The target is a rhodanese domain-containing protein from Trypanosoma.

Target sequence: MGQSTSYEELDRKRALNKFHMAALLKSKRSGKSENTFIVDVRDAFEVKRYGTIPFSVHIPSSEVRSAFRMSPTAFETKYKIRMPQASDKIVFFDQRHGRAATAVDVVEALGYRAATYFADGYNEWSKFTQGEQEEDL

Starting binder sequence: MISREEAKEELREAAEFLEELIGEEIDLDNLELSDKVIDAYLEAINEGNYEFANVLAFVAYLFPDAEEISEYESVEEAIEYARETIEYLAQ

A model of the two together, with the target as the first chain:
Amino acid sequence: MGQSTSYEELDRKRALNKFHMAALLKSKRSGKSENTFIVDVRDAFEVKRYGTIPFSVHIPSSEVRSAFRMSPTAFETKYKIRMPQASDKIVFFDQRHGRAATAVDVVEALGYRAATYFADGYNEWSKFTQGEQEEDL
Amino acid sequence: MISREEAKEELREAAEFLEELIGEEIDLDNLELSDKVIDAYLEAINEGNYEFANVLAFVAYLFPDAEEISEYESVEEAIEYARETIEYLAQ
């Protein structure tokens, strides 16, 4: 079932599918979309075990609230990228989507106006980006 | 089930969403969707093949050879093209 909210509210919280992520990656590989951030909210063990999506920053879900309350200098020191501004787009992703959707709610409460999440999640991303002939993944 | 005009509007709306997402302008005024792309999209939607419909919308706007995908002989070939393209972008 899609969103039961208004179309405007849905657009601001619209979840991305793997094709949207691919479009974003294509743009970032050309050196564009610098004001759109991809955030992996999985824990460190998941990232180490499964890898991550290119151009993403790792901020475990337990750290999201404190991370987005930091000063810009503290954020950049810890995460090695500039801190997103309130108007920047932020795309959270998880192994599926539960922690990512929660992260959207957290940063919206902090004033971020353009946060969303990748609803297919890393599970679907990894299956789709691997060949049909790889069965031991 | 959707009409041909609804299919054209959905494809245009997908392009507008991508424009907003990536922060890059897609030339919607010069976006000449071939009748083959529109007809394939309409058929996919009306038969419930939403993965193929997503592939068509995705490729039509973001890849230089979008017209080539509209000539695919089967749904499986188009999906494999999209998968290989995404795999390349994910590297």
């Amino acid at each position: 079932m899609g969103q039961s909210t208004s179309y405007e509210e849905l657009d601001r919280k619209r979840a991305l599918n793997k094709f949207h992520m691919a479009a974003l990656l294509k743009s970032k590989r050309s050196g564009k979309s610098e004001n759109t951030f991809i955030v992996d909210v999985r824990d460190a063990f998941e990232v180490k075990r499964y890898g991550t999506i290119p151009f993403s920053v790792h901020i475990p879900s337990s750290e999201v609230r404190s991370a987005f309350r930091m000063s810009p200098t503290a954020f950049e020191t810890k995460y090695k990228i500039r801190m997103p501004q309130a108007s920047d787009k932020i795309v959270f992703f998880d192994q599926r989507h539960g922690r990512a959707a929660t992260a959207v709610d957290v940063v919206e409460a902090l004033g971020y106006r353009a946060a969303t999440y990748f609803a297919d999640g890393y599970n679907e991303w990894s299956k789709f980006t691997q060949g049909e002939q790889e069965e031991d993944l | 089930m959707i009409s041909r005009e609804e299919a054209k509007e959905e494809l245009r709306e997908a392009a507008e969403f991508l424009e907003e997402l990536i922060g890059e302008e897609i030339d919607l005024d010069n976006l000449e969707l071939s009748d083959k792309v529109i007809d394939a999209y309409l058929e996919a939607i009306n038969e419930g093949n939403y993965e193929f419909a997503n592939v068509l919308a995705f490729v039509a706007y973001l890849f230089p050879d979008a017209e080539e995908i509209s000539e695919y002989e089967s749904v499986e070939e188009a999906i494999e093209y999209a998968r290989e393209t995404i795999e390349y972008l994910a590297q």

All structures and outcomes here are computational predictions, and none has been tested by experiment.

Trial 1 made the swaps E20Q+F58T+L62V, and the design ranked about level with the start, which was retained. In the binder's third helix, F58 had rested against the target's F19 and A22, while the smaller threonine reached only F19. V62 gave up leucine's contact with target A23 but kept the hydrogen bond to K26, which runs through the backbone and needs no particular side chain. Binder Q20, like the glutamate before it, only grazed target K89.

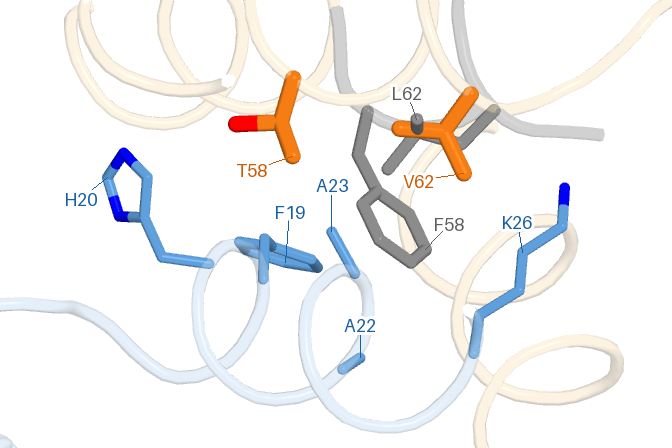
F58T+L62V beside target F19, H20, A22, A23 and K26, with old side chains in gray, new ones in orange and target residues in blue. Each close-up shows one of several predicted models, with close polar atoms joined by dashes; only those that persist from model to model count as bonds in the text.

Trial 2 tried E51D+F63Y+E87K, with no real change in the ranking, so the starting design stayed. Binder position 51 had no lasting contact with the target as either acid, and the loop residue Y63 touched target K26 more lightly than phenylalanine had. In the fifth helix, position 87 lay against target T129 as glutamate or lysine, suggesting that charge mattered little there.

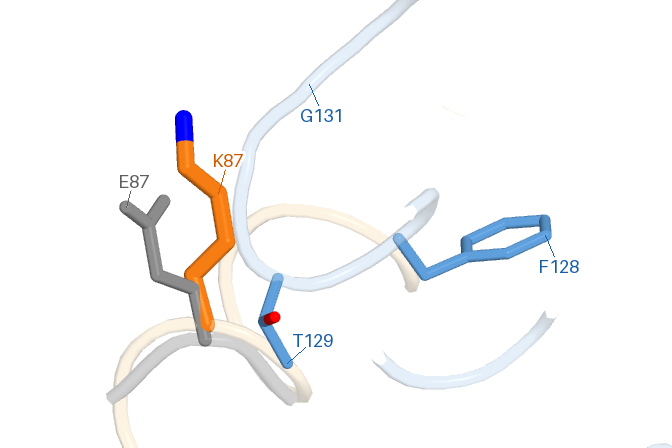
E87K near target F128, T129 and G131.

In trial 3, E20I+E24Q+E80M ranked worse and was dropped. The model could no longer place the binder with confidence. The binder's E24, in a loop, had formed a hydrogen bond with target S27 and a salt bridge with K32. Glutamine lacks the charge for that bridge, making it a plausible culprit, though the swaps at the barely engaged E20 and the unengaged E80 could also have contributed.

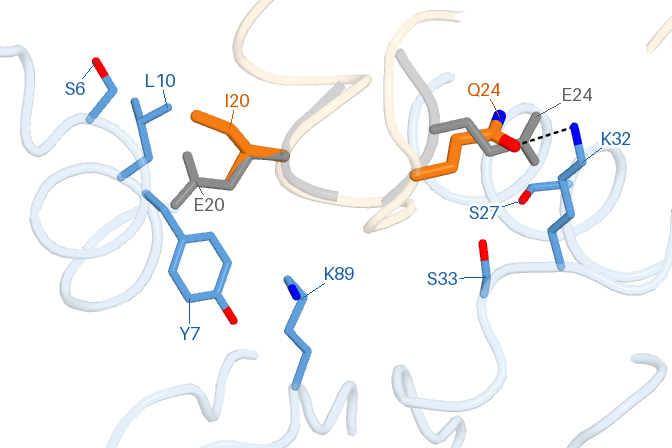
E24Q+E20I with target S6, Y7, L10, S27, K32, S33 and K89.

Trial 4, L21N+F58T+A90R, was predicted to impair binding and was discarded. Its binding position was too uncertain to read contacts from. Binder L21 had nestled against target L16 and H20, and A90 against W125 and T129. F58T had been tolerated in trial 1, so suspicion fell more on the polar asparagine and the long, charged arginine, each replacing a nonpolar contact.

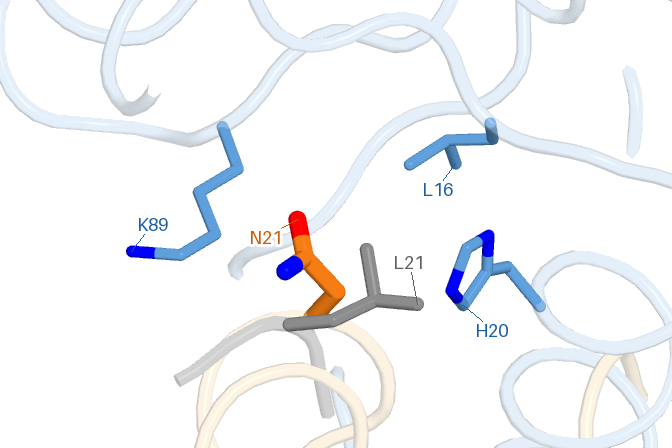
L21N, overlaid on the earlier design's pose, near target L16, H20 and K89.

Trial 5 was the single swap T85E. The modelled interface improved, and this became the best design so far. The threonine, in the binder's fifth helix, had made no consistent contact, whereas glutamate just reached target K26. Attraction between the acid and the lysine may explain the gain, although the contact was faint. Elsewhere, binder N54 lost touch with target F19.

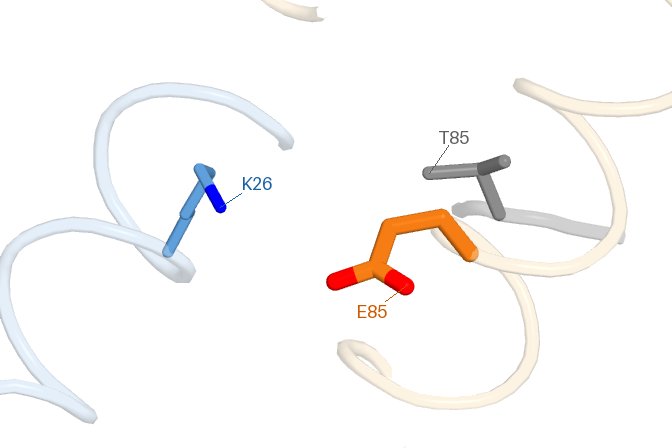
T85E next to target K26.

Trial 6 brought L18M+Y61W+E87H and ended in a virtual tie, so none of these swaps was kept. Binder M18 settled more fully against target H20 and A23 than leucine had, and H87 added a hydrogen bond to the backbone of target T129. Binder W61 held on to A23 but lost tyrosine's contact with K26. These changes may have cancelled out, or each may have counted for little.

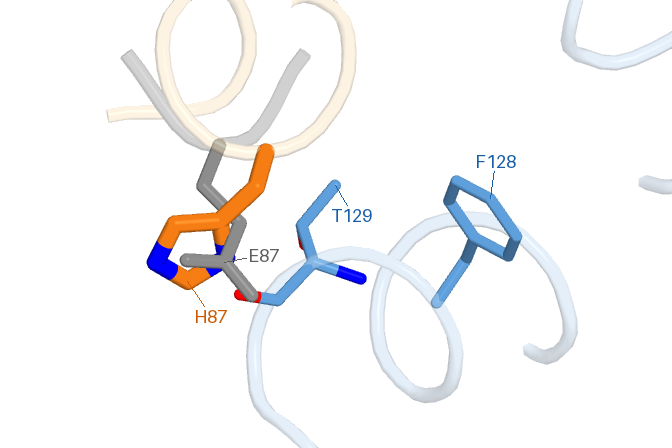
E87H beside target F128 and T129.

Trial 7 combined L18K+E20A+I86K, a large predicted loss that was rejected. No reliable arrangement of the complex emerged. Binder I86 had sat among target F19, A22 and F128, a hydrophobic setting likely to be hostile to lysine. A second lysine replaced L18, near target H20 and A23, and alanine removed the salt bridge that E20 made with target R14 in the best design so far. Any of the three could have done damage.

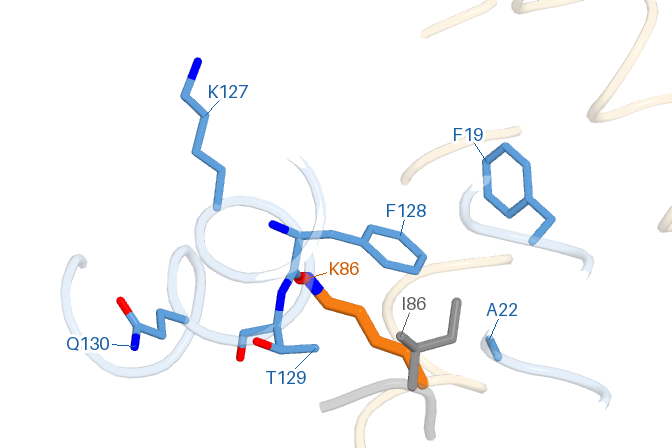
I86K with target F19, A22, K127, F128, T129 and Q130.

With V55L+L62S in trial 8, the design ranked better, and both swaps were carried forward. Binder L55 met target F19 as valine had, with a longer side chain to lay against the ring. S62 lay against target K26 and made a backbone hydrogen bond to it, where leucine had by then only brushed it. The binder's E51 and N54 also reached F19 and its Y88 gained a backbone hydrogen bond to R29, while I86 lost F19 and A22. The benefit may have come from this wider resettling, and neither swap can be credited alone.

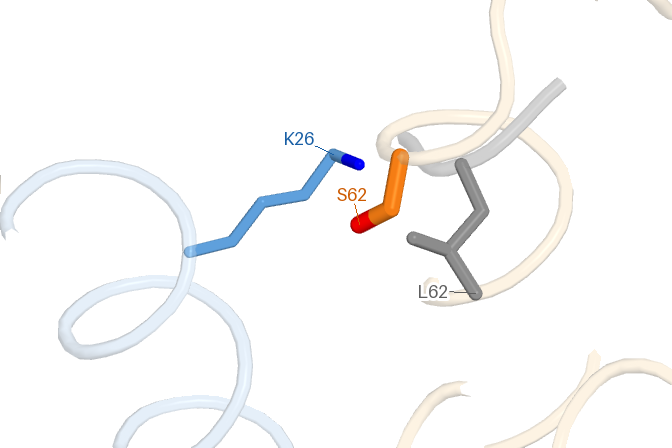
L62S alongside target K26.

Trial 9 tested L55Y+F58L, which ranked far worse and was set aside. The prediction gave no dependable placement for the binder. Both old side chains had touched target F19, and F58 had also covered A22 and A23. A bulky tyrosine at 55 may have crowded F19, while leucine at 58 removed a broad, flat ring. Since threonine at 58 had been tolerated in trial 1, losing the ring was probably not the whole story.

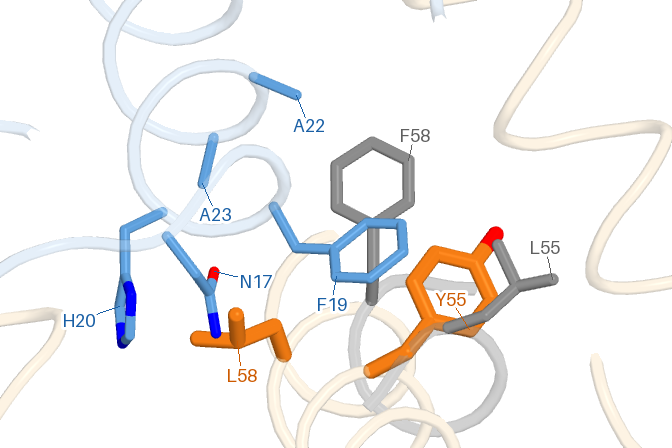
F58L+L55Y near target N17, F19, H20, A22 and A23.

Trial 10 changed one residue, F58Y, for a predicted gain that made it the best design so far. Tyrosine kept the aromatic ring and the same target neighbours, F19, A22 and A23. Binder E85 now leaned on target K26, while S62 eased away from that lysine and Y88 lost its hydrogen bond to R29. The contacts did not show why the added hydroxyl helped.

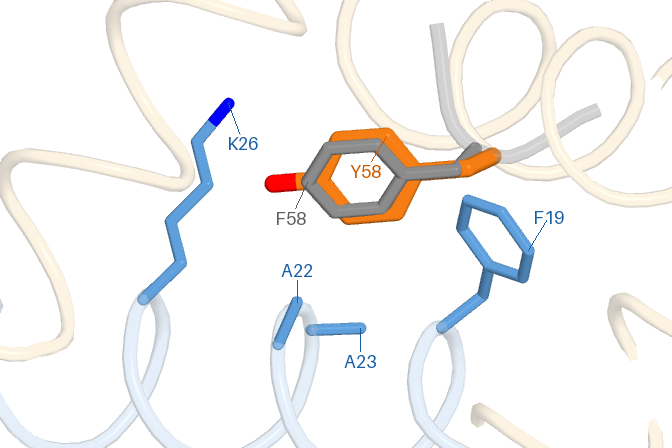
F58Y with target F19, A22, A23 and K26.

In trial 11, A90L+Q91M made the modelled interface deteriorate, and the pair was not kept. At the binder's C-terminal end, L90 added target P54 to alanine's contacts with W125 and T129, while M91 only skimmed R29. However, binder Y88 lost its contact with target R29, and L89 lost L25. The larger residue at 90 may have propped the helix end away from the target, which would also fit the result with arginine in trial 4, though neither swap was tested alone.

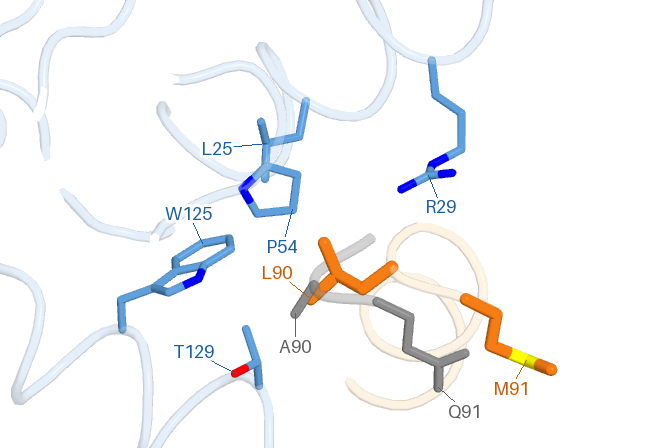
A90L+Q91M among target L25, R29, P54, W125 and T129.

Trial 12, L89Q on its own, was predicted to impair binding severely, so leucine stayed. Binder L89 had fitted among target A22, L25, K26 and R29. Glutamine kept K26 and the backbone hydrogen bond to R29, and even added a further hydrogen bond to that arginine, but it lost A22 and L25. Binder Y88 also came away from R29. The new polar bond apparently could not make up for leaving a hydrophobic patch uncovered.

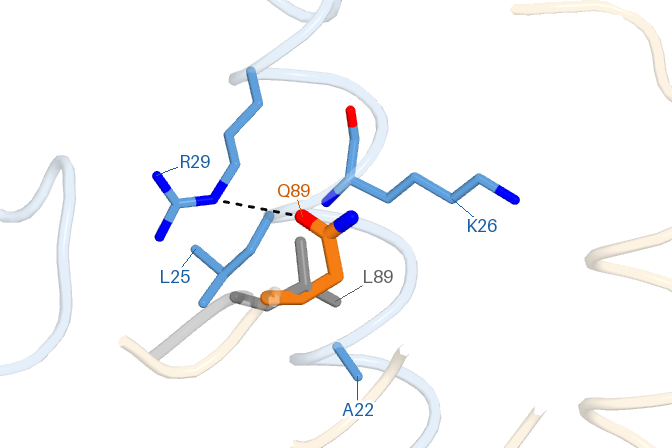
L89Q amid target A22, L25, K26 and R29.

Trial 13 introduced I22T+N54E+D65S. The modelled interface improved, and all three swaps were adopted. At the end of the binder's first helix, T22 gave up isoleucine's contact with target L24 but kept S27 and the backbone hydrogen bond to S33, polar neighbours that may suit threonine. Binder E54 reached target N17 as well as F19, while position 65 stayed out of the interface. Binder L18 gained contact with target H20, and Y61 with A23, as Y58 lost F19. Which swap helped most remained unclear.

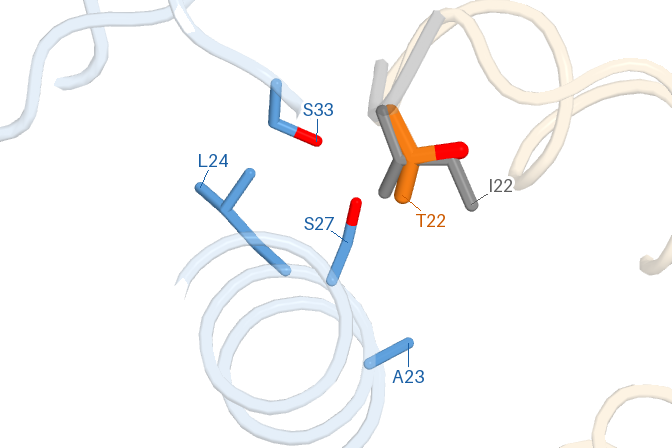
I22T close to target A23, L24, S27 and S33.

Trial 14, I45V+A57Q+A60F, ranked better and became the best design so far. None of these positions, in the binder's second and third helices, was in regular contact with the target before or after. The swaps may have changed how the binder's own helices fit together, but the interface contacts offered no explanation.

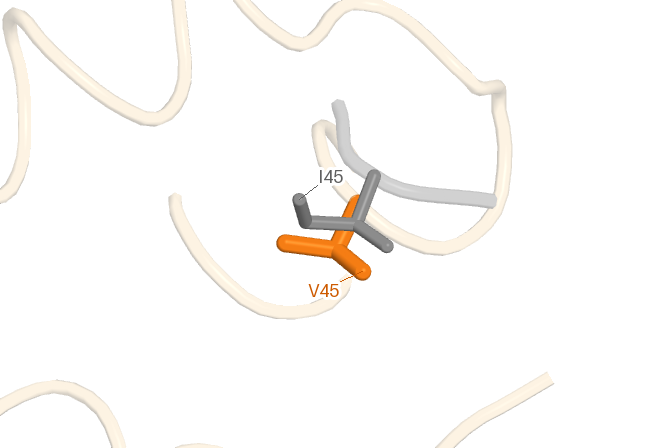
I45V, with no target residue near enough to be drawn.

The swaps E51Q+E85Y in trial 15 produced a large predicted loss and were abandoned. In the best design so far, binder E51 formed a salt bridge with target K18 and E85 formed one with K26. Q51 made only glancing contact with K18 and F19, and Y85 still lay against K26 but had no charge to pair with it. Losing both bridges probably outweighed any relief of repulsion between E51 and target E124, as well as the new contacts of binder Y58 with F19 and A90 with T129.

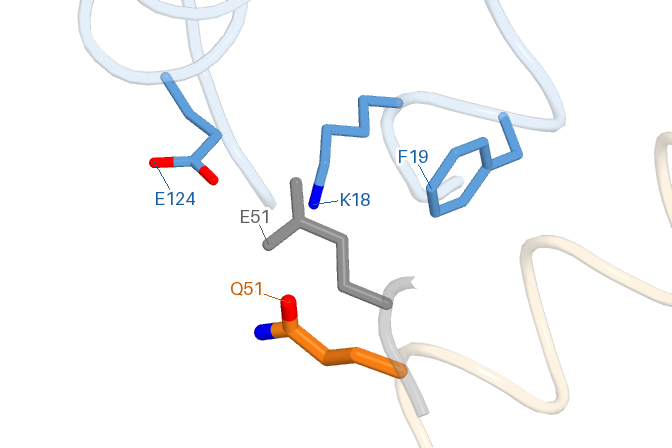
E51Q near target K18, F19 and E124.

In trial 16, the lone swap Y58N ranked worse, and tyrosine was retained. Asparagine touched target F19 instead of A22 and A23, and the binder shifted on the target. Its L21 picked up target L24, and its I79 and R83 reached F128, but L18 lost H20 and A23, and E85 lost K26. The ring over the two small alanines seemed to help seat this design, even though the starting design had tolerated threonine there alongside other swaps.

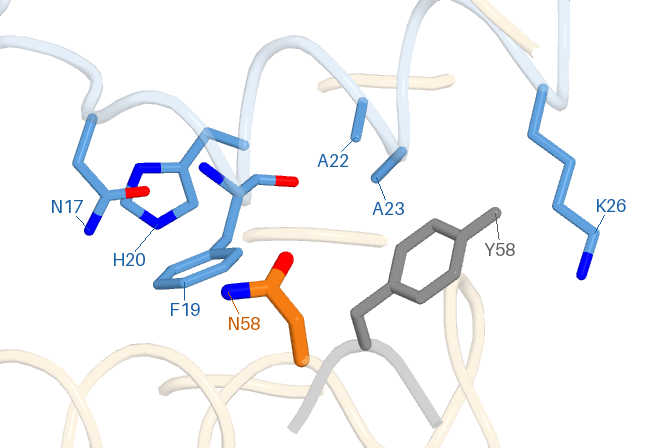
Y58N with target N17, F19, H20, A22, A23 and K26.

Trial 17 made F17L+T22N+E87K, and the modelled interface deteriorated, so the swaps were left behind. Binder F17 had spanned target R14, L16 and H20, but leucine reached only H20, which the binder's L21 also lost. N22 kept threonine's contacts with target S27 and S33, and position 87 remained marginal. With E87K tolerated in trial 2, the missing ring at 17 was the likeliest cause.

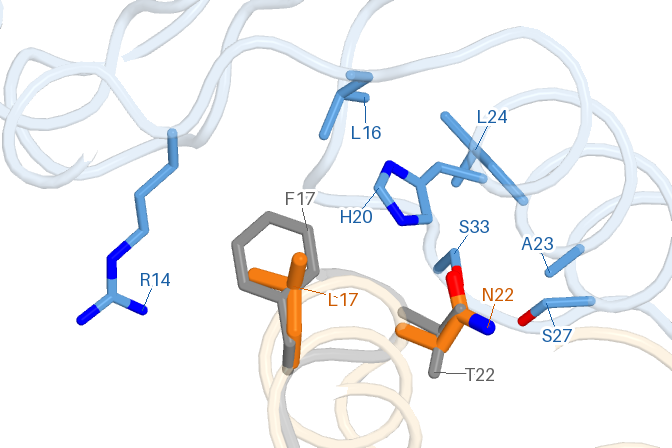
T22N+F17L beside target R14, L16, H20, A23, L24, S27 and S33.

The best design overall came from trial 14 and carried I22T+I45V+N54E+V55L+A57Q+F58Y+A60F+L62S+D65S+T85E. It ranked far better than the start, and its interface was predicted with confidence.

Final binder sequence: MISREEAKEELREAAEFLEELTGEEIDLDNLELSDKVIDAYLEAVNEGNYEFAELLQYVFYSFPSAEEISEYESVEEAIEYAREEIEYLAQ

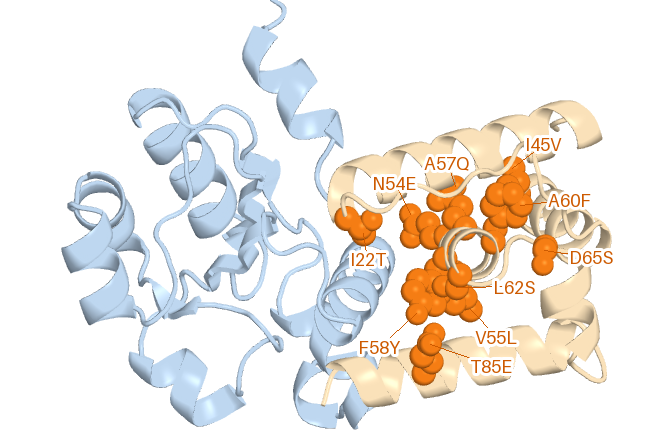
The whole final complex, with the target in pale blue, the binder in pale orange and the side chains that differ from the start as orange spheres.

For this target, the predictions favor a binder that covers the largely hydrophobic surface from L16 to L25 and the nearby W125 and F128. The clearest evidence, from single swaps, supports leucine at binder position 89, against target L25, K26 and R29, and tyrosine at 58, over target A22 and A23. Combined swaps also point to an aromatic ring at binder position 17, nonpolar side chains at 18, 21 and 86, leucine at 55 against target F19, and a small residue at 90 beside target W125.

Around that surface, the predictions favor acids facing the target's lysines: binder E85 with K26, E51 with K18 and E24 with K32, though only the first was isolated by a single swap. Small polar residues at binder positions 22 and 62 were part of predicted gains, and position 87 appeared permissive. The changes to avoid are polar or charged replacements at the hydrophobic contacts, neutralizing the acids that pair with those lysines, and probably extra bulk at 90 or a large ring at 55. An added hydrogen bond did not bring a predicted gain at either 87 or 89, so it is a poor reason to give up a well-placed hydrophobic side chain.